The starting design was a helical minibinder of 89 residues, set against a DUF5753 domain-containing protein from Streptomyces.

Target sequence: MSDEMAVIAARCRAEGGLTKATLGELREQLGYGKLGKWVLVEVAEAIKDAGLGYFPLAPLDPKHNETPRKEQSVWIFDASEGDLRCQVIEIVLDPRDYLDEDVRSILNGVAGGDSEALTAEQKLERIREIVSPDTSA

Starting binder: SREFKRKLEEFLDEIRKLLKKYEGKGDDFKLKDEALDKARDFLDRNRGSMSDDEIKEFRRKFVREFLNNVDEEKVDDEFYYQLNELVRQ

Predicted starting complex, target first:
Amino acid sequence: MSDEMAVIAARCRAEGGLTKATLGELREQLGYGKLGKWVLVEVAEAIKDAGLGYFPLAPLDPKHNETPRKEQSVWIFDASEGDLRCQVIEIVLDPRDYLDEDVRSILNGVAGGDSEALTAEQKLERIREIVSPDTSA
Amino acid sequence: SREFKRKLEEFLDEIRKLLKKYEGKGDDFKLKDEALDKARDFLDRNRGSMSDDEIKEFRRKFVREFLNNVDEEKVDDEFYYQLNELVRQ
Repeated sequence: MSDEMAVIAARCRAEGGLTKATLGELREQLGYGKLGKWVLVEVAEAIKDAGLGYFPLAPLDPKHNETPRKEQSVWIFDASEGDLRCQVIEIVLDPRDYLDEDVRSILNGVAGGDSEALTAEQKLERIREIVSPDTSA
Repeated sequence: SREFKRKLEEFLDEIRKLLKKYEGKGDDFKLKDEALDKARDFLDRNRGSMSDDEIKEFRRKFVREFLNNVDEEKVDDEFYYQLNELVRQ
């Protein structure tokens, strides 16, 4: 998808699926000459288009970061596999795509050391209940 | 594709000329209208041979030309909305 994210994605993969990136390096990798509010929007979209996620949300949200600086940073994580880490982060950032029981199971299980990620089939089943079912695999 | 890359670079050159034409003139509405017209013309001519990835690359590079060459205030919600609607077609 975004060849410009290849360096960050490769670093994320080499560091076990989680890496930290400054706004300055994200801007430079994507070829922007300055940090502005719309650059933050484009950076956030490029991260998502590359199968990555980021947290916290505020540094790349122009409504919450009106004076972006190159030293600010976000954590970048591999969102392509939908593993336990990805699901925990997604739940904390916005639990609306998860059933209440799955939120409890995943987060309580992390505290006890026995949580397991939802499989792709389980995620599709939950999506079917919420929005628009996919009846074919 | 190589053909897409060549056509995209020609389009970006046209956008750079447009940005220079309006440099310092304060005609933000007119600049945005003409730039969006050029983007529409490009998509009308080429969309049928472009992949989804190429459409995304076109949008990103078009926006990047603006963000790198105009004051932040000249890129507004309306510009973004109109560009995204063109691409969504």

No experiment stands behind the structures or binding outcomes here; all are predictions.

The binder's third helix lay across the target's Y32, W38 and E42, with its arginines pairing with acidic target side chains. The following loop met target G36 and K37, and the fourth helix leaned on W38. Each round edited the best binder so far, called the reference.

## Round 1

The first edits were N to D at position 68 and E to D at position 72. N68 had hydrogen-bonded to the target backbone at G31 and G33, and E72 at K37. Predicted binding was far weaker, and no reliable pose emerged. Aspartate lacks asparagine's hydrogen-bond donor, which may have mattered.

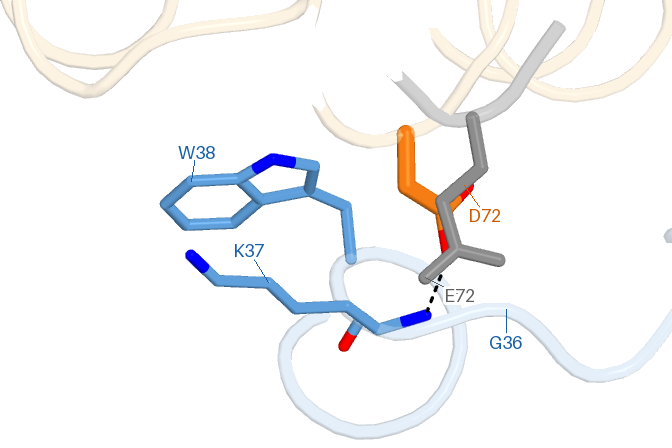
E to D at position 72 near target G36, K37 and W38, with the old side chain gray, the new one orange and target residues blue. Only one of the repeated predictions is pictured each time, with dashes for its possible hydrogen bonds; the description keeps to bonds found in a majority of the models.

## Round 2

Next came L to Y at position 67 and E to K at position 72. L67 had nestled against target Y32, W38 and V39, and E72 against G36 and K37. Computed binding went down sharply, leaving the placement uncertain. Tyrosine may have been too bulky, or the target's lysines may have repelled the new charge.

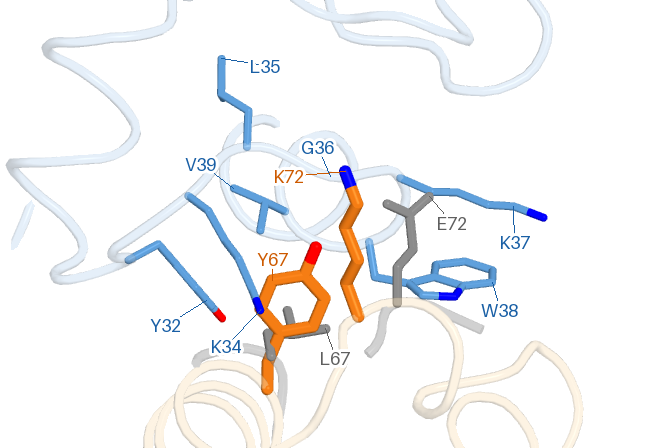
L to Y at position 67 and E to K at position 72, near target Y32, K37 and W38.

## Round 3

E to R at position 72, beside target K37, was paired with Y to A at position 80, whose ring had touched target W38 and E42. The variant badly underperformed in silico, with no dependable pose. Charge reversal and lost aromatic packing were both plausible causes.

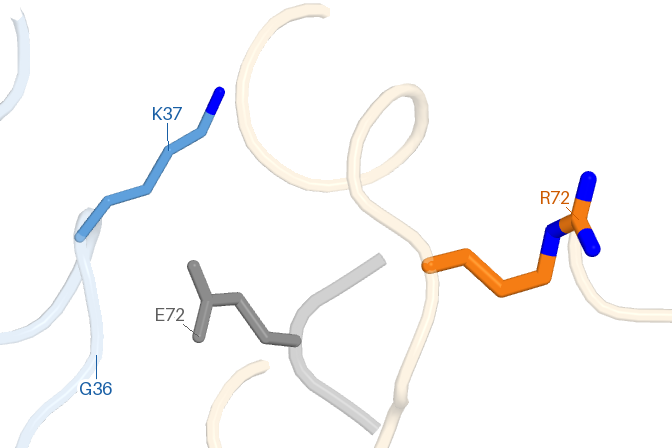
E to R at position 72, overlaid on the earlier pose near target G36 and K37.

## Round 4

R to L at position 59 and R to K at position 60 replaced the salt-bridge partners of target E42 and D49, respectively. Together they were predicted to impair binding severely. No clear pose remained, though leucine could not have kept a salt bridge.

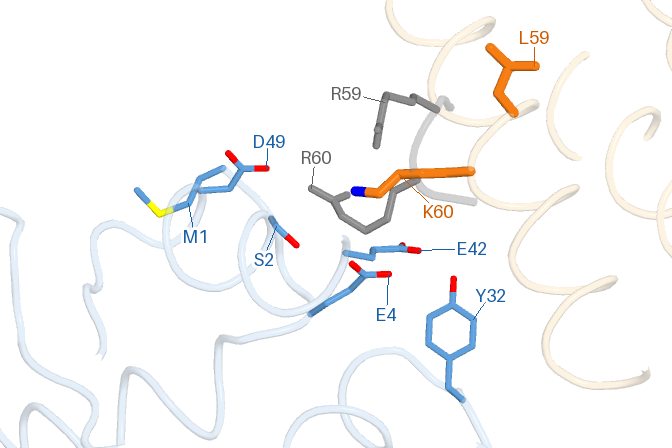
R to L at position 59 and R to K at position 60, near target E4, E42 and D49.

## Round 5

This round combined L to V at position 67 with N to D at position 68. Both old residues had rested on target Y32. Predicted binding was much weaker, without a trustworthy pose. Shorter hydrophobic reach or lost hydrogen bonds could have been responsible.

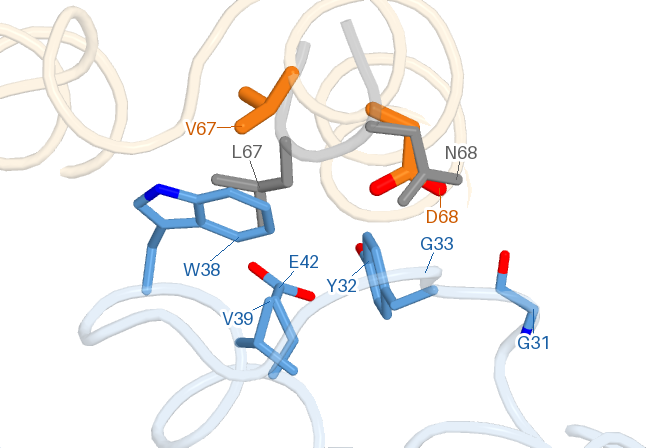
L to V at position 67 and N to D at position 68, near target G31, Y32, G33 and W38.

## Round 6

L to M at position 67 and Y to E at position 80 altered two residues touching target W38. The pair was predicted to diminish binding greatly, and the binder could not be placed reliably. A glutamate facing target E42 may have been repelled.

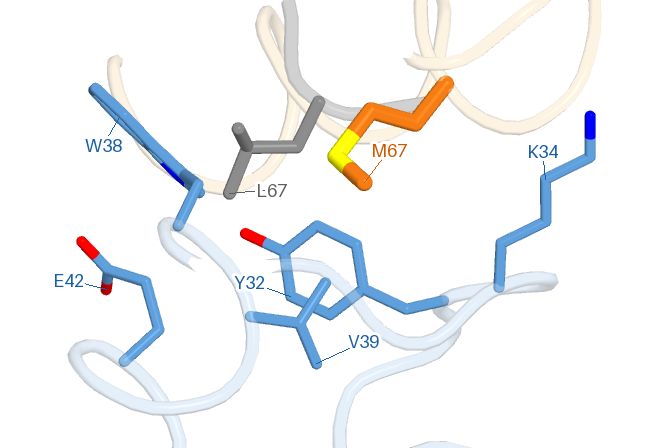
L to M at position 67, near target Y32, W38 and V39.

## Round 7

L to V at position 67 returned, now with E to D at position 72. The old residues had touched target Y32 and the stretch from G36 to V39. Computed binding went down. Both new residues engaged target K34, but V67 kept Y32 while losing W38 and V39, suggesting that valine was too short.

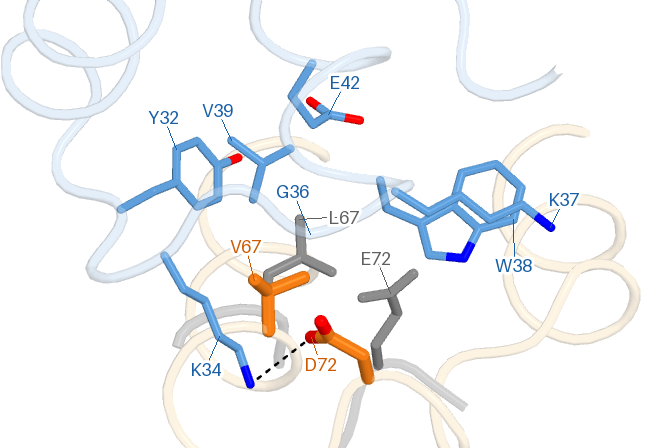
L to V at position 67 and E to D at position 72, near target Y32, K34 and W38.

## Round 8

K to H at position 56 accompanied E to V at position 72. K56 had only grazed target D49, while E72 had bonded to the backbone of target K37. Predicted binding fell steeply, and no convincing pose appeared. Valine's side chain cannot hydrogen-bond, one possible explanation.

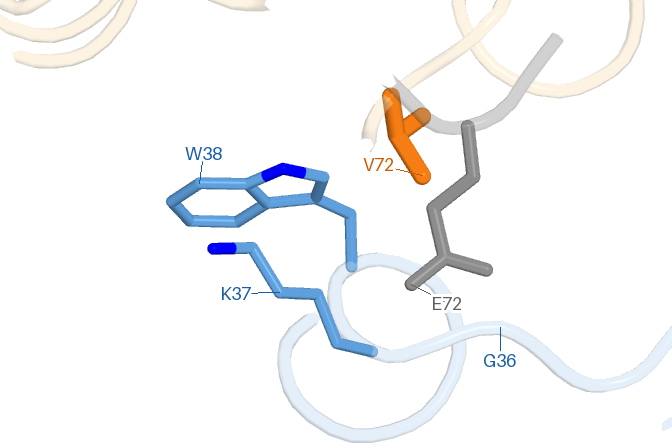
E to V at position 72, overlaid on the earlier pose near target G36, K37 and W38.

## Round 9

R to E at position 59 and E to D at position 72 changed the partners of target E42 and K37. This variant underperformed in silico. D72 retained the backbone hydrogen bond, whereas E59 made no lasting contact, pointing to the lost salt bridge as the likelier cost.

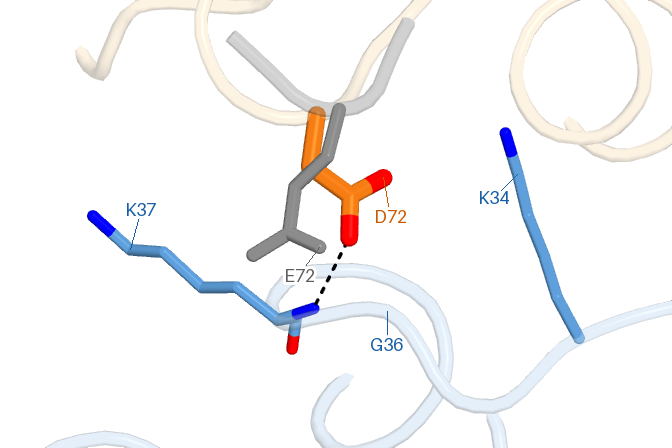
E to D at position 72, near target K34, G36 and K37.

## Round 10

Both edits fell in the binder's loop: D to A at position 71 and E to D at position 72. D71 had brushed target K34, and E72 had lain against G36 and K37. The pair was predicted to improve binding and was carried into the new reference. D72 formed a salt bridge with target K34, while A71 had no stable partner. That bridge may have helped, although neither edit was tested alone.

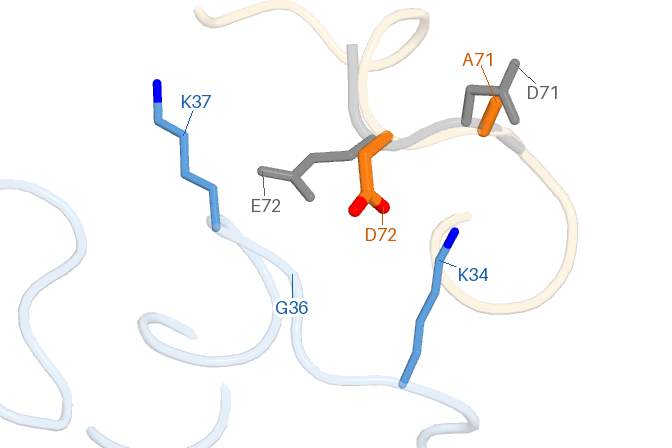
D to A at position 71 and E to D at position 72, near target K34, G36 and K37.

## Round 11

R to K at position 16 came with L to S at position 67. R16 had no persistent target contact, whereas L67 still touched target Y32, W38 and V39. Computed binding dropped far below the reference, with no credible pose. Small, polar serine probably could not cover that hydrophobic patch.

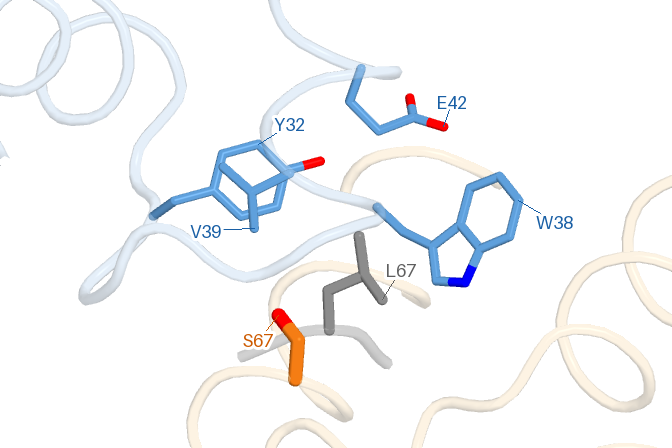
L to S at position 67, near target Y32, W38 and V39.

## Round 12

The edits were R to K at position 60 and K to M at position 61. In this reference, R60 paired with target E4, which K61 only skimmed. Predicted binding was weaker. K60 kept the bridge and M61 made no regular contact, but binder K56 lost target D49 and binder Y80 lost E42, suggesting a wider shift in fit.

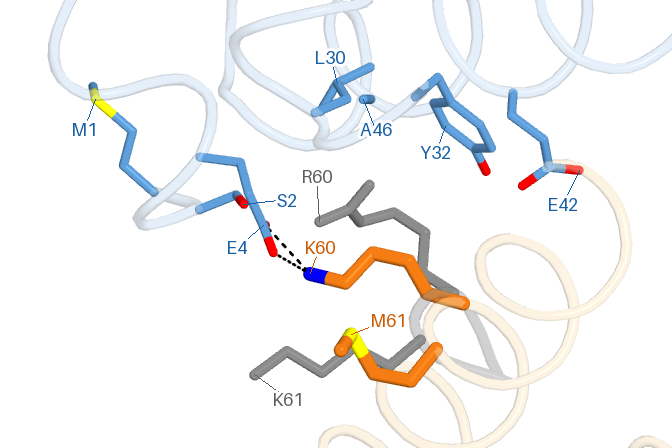
R to K at position 60 and K to M at position 61, near target E4, Y32 and A46.

## Round 13

R to A at position 59 and D to K at position 72 replaced residues salt-bridged to target E42 and K34. They were predicted to diminish binding drastically. The pose was unresolved, plausibly because both charge pairs were gone.

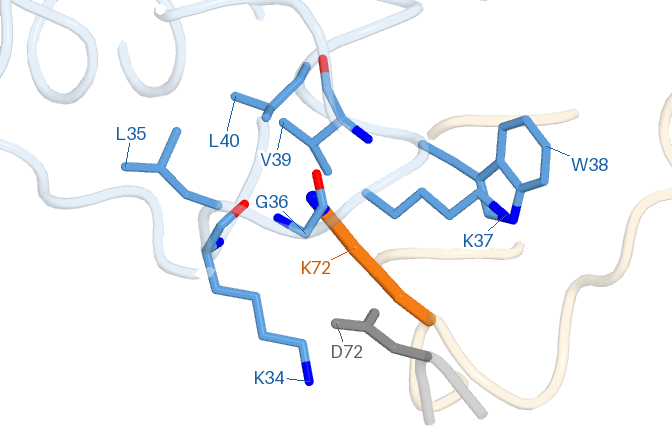
D to K at position 72, overlaid on the earlier pose near target K34, G36 and K37.

## Round 14

V to A at position 63, which had rested on target E42, joined L to F at position 67, against target Y32, W38 and V39. Computed binding went down. F67 still reached both aromatic residues but traded V39 for E42, and A63 hardly met the target. Binder K56 also lost its salt bridge and Y80 its packing on E42, so the reshaped surface probably fitted less well.

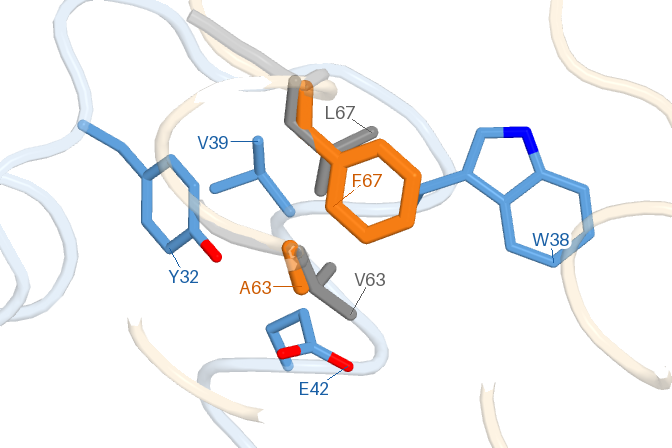
V to A at position 63 and L to F at position 67, near target Y32, W38, V39 and E42.

## Round 15

The fourth helix received D to Q at position 76 and Q to E at position 82. D76 had lightly touched target W38, and Q82 had no consistent contact. The pair was predicted to boost binding greatly, and this variant became the reference.

The new residues were no more engaged than the old, so their own contacts did not explain the gain. Elsewhere, binder E73 gained a salt bridge to target K37, while binder D77 hydrogen-bonded to W38 and Y81 settled against it. Binder V75 released W38, and L67 released V39. The helix may have found a better seat around the tryptophan.

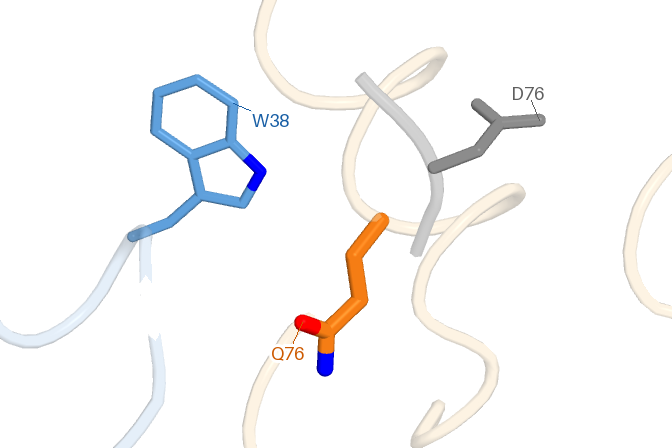
D to Q at position 76 near target W38, with the old binder overlaid on the new pose.

## Round 16

R to K at position 59 was tried with K to E at position 74. R59 had paired with target E42, and K74 had no fixed partner. Predicted binding was essentially unchanged, so the reference stayed. K59 paired with target E45 instead and E74 remained free, suggesting that one salt bridge could stand in for another.

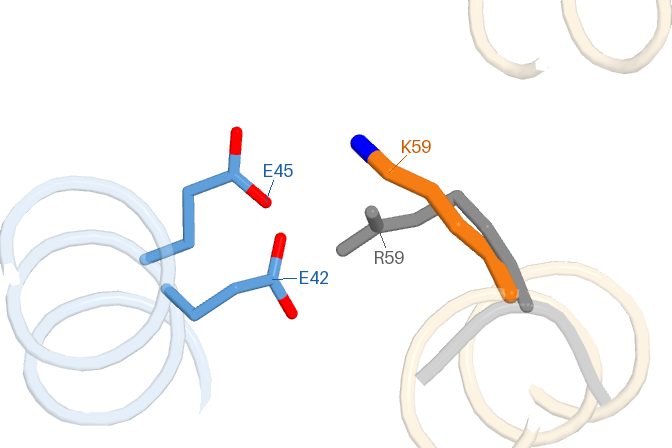
R to K at position 59, near target E42 and E45.

## What the predictions favored

The best design came from round 15 and far outperformed the start in silico, with a confidently modelled interface. It carried A71, D72, Q76 and E82.

Final binder: SREFKRKLEEFLDEIRKLLKKYEGKGDDFKLKDEALDKARDFLDRNRGSMSDDEIKEFRRKFVREFLNNVADEKVQDEFYYELNELVRQ

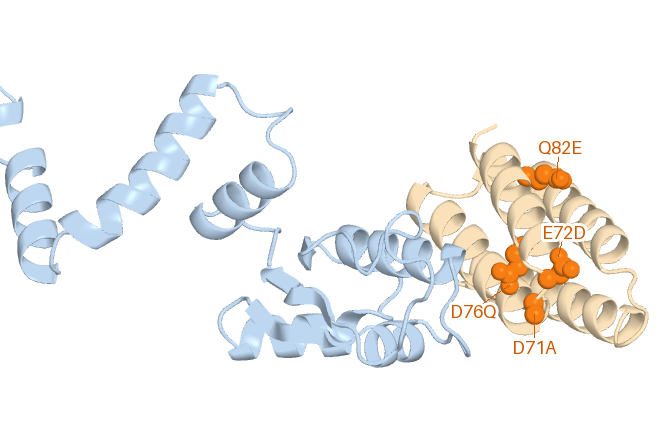
The final complex, with the target pale blue, the binder pale orange and side chains that differ from the start as orange spheres.

Because edits came in pairs, preferences at single positions remained inferences. The predictions favored a hydrophobic center, with binder V63 against target E42, L67 against Y32 and W38, and Y80 and Y81 against W38. Binder N68 supplied an amide for the target's loop backbone. Around that center they favored complementary charges: a basic residue at 59 and arginines at 60 and 64 toward the target's acidic side chains, and acidic residues at 72, 73 and 77 near its lysines, although D72 was not among the final design's main contacts.

The changes to avoid, on these predictions, were replacing L67, shrinking V63, putting aspartate at 68 or lysine at 60, removing the ring at 80 or the positive charge at 59, and making position 72 basic or hydrophobic.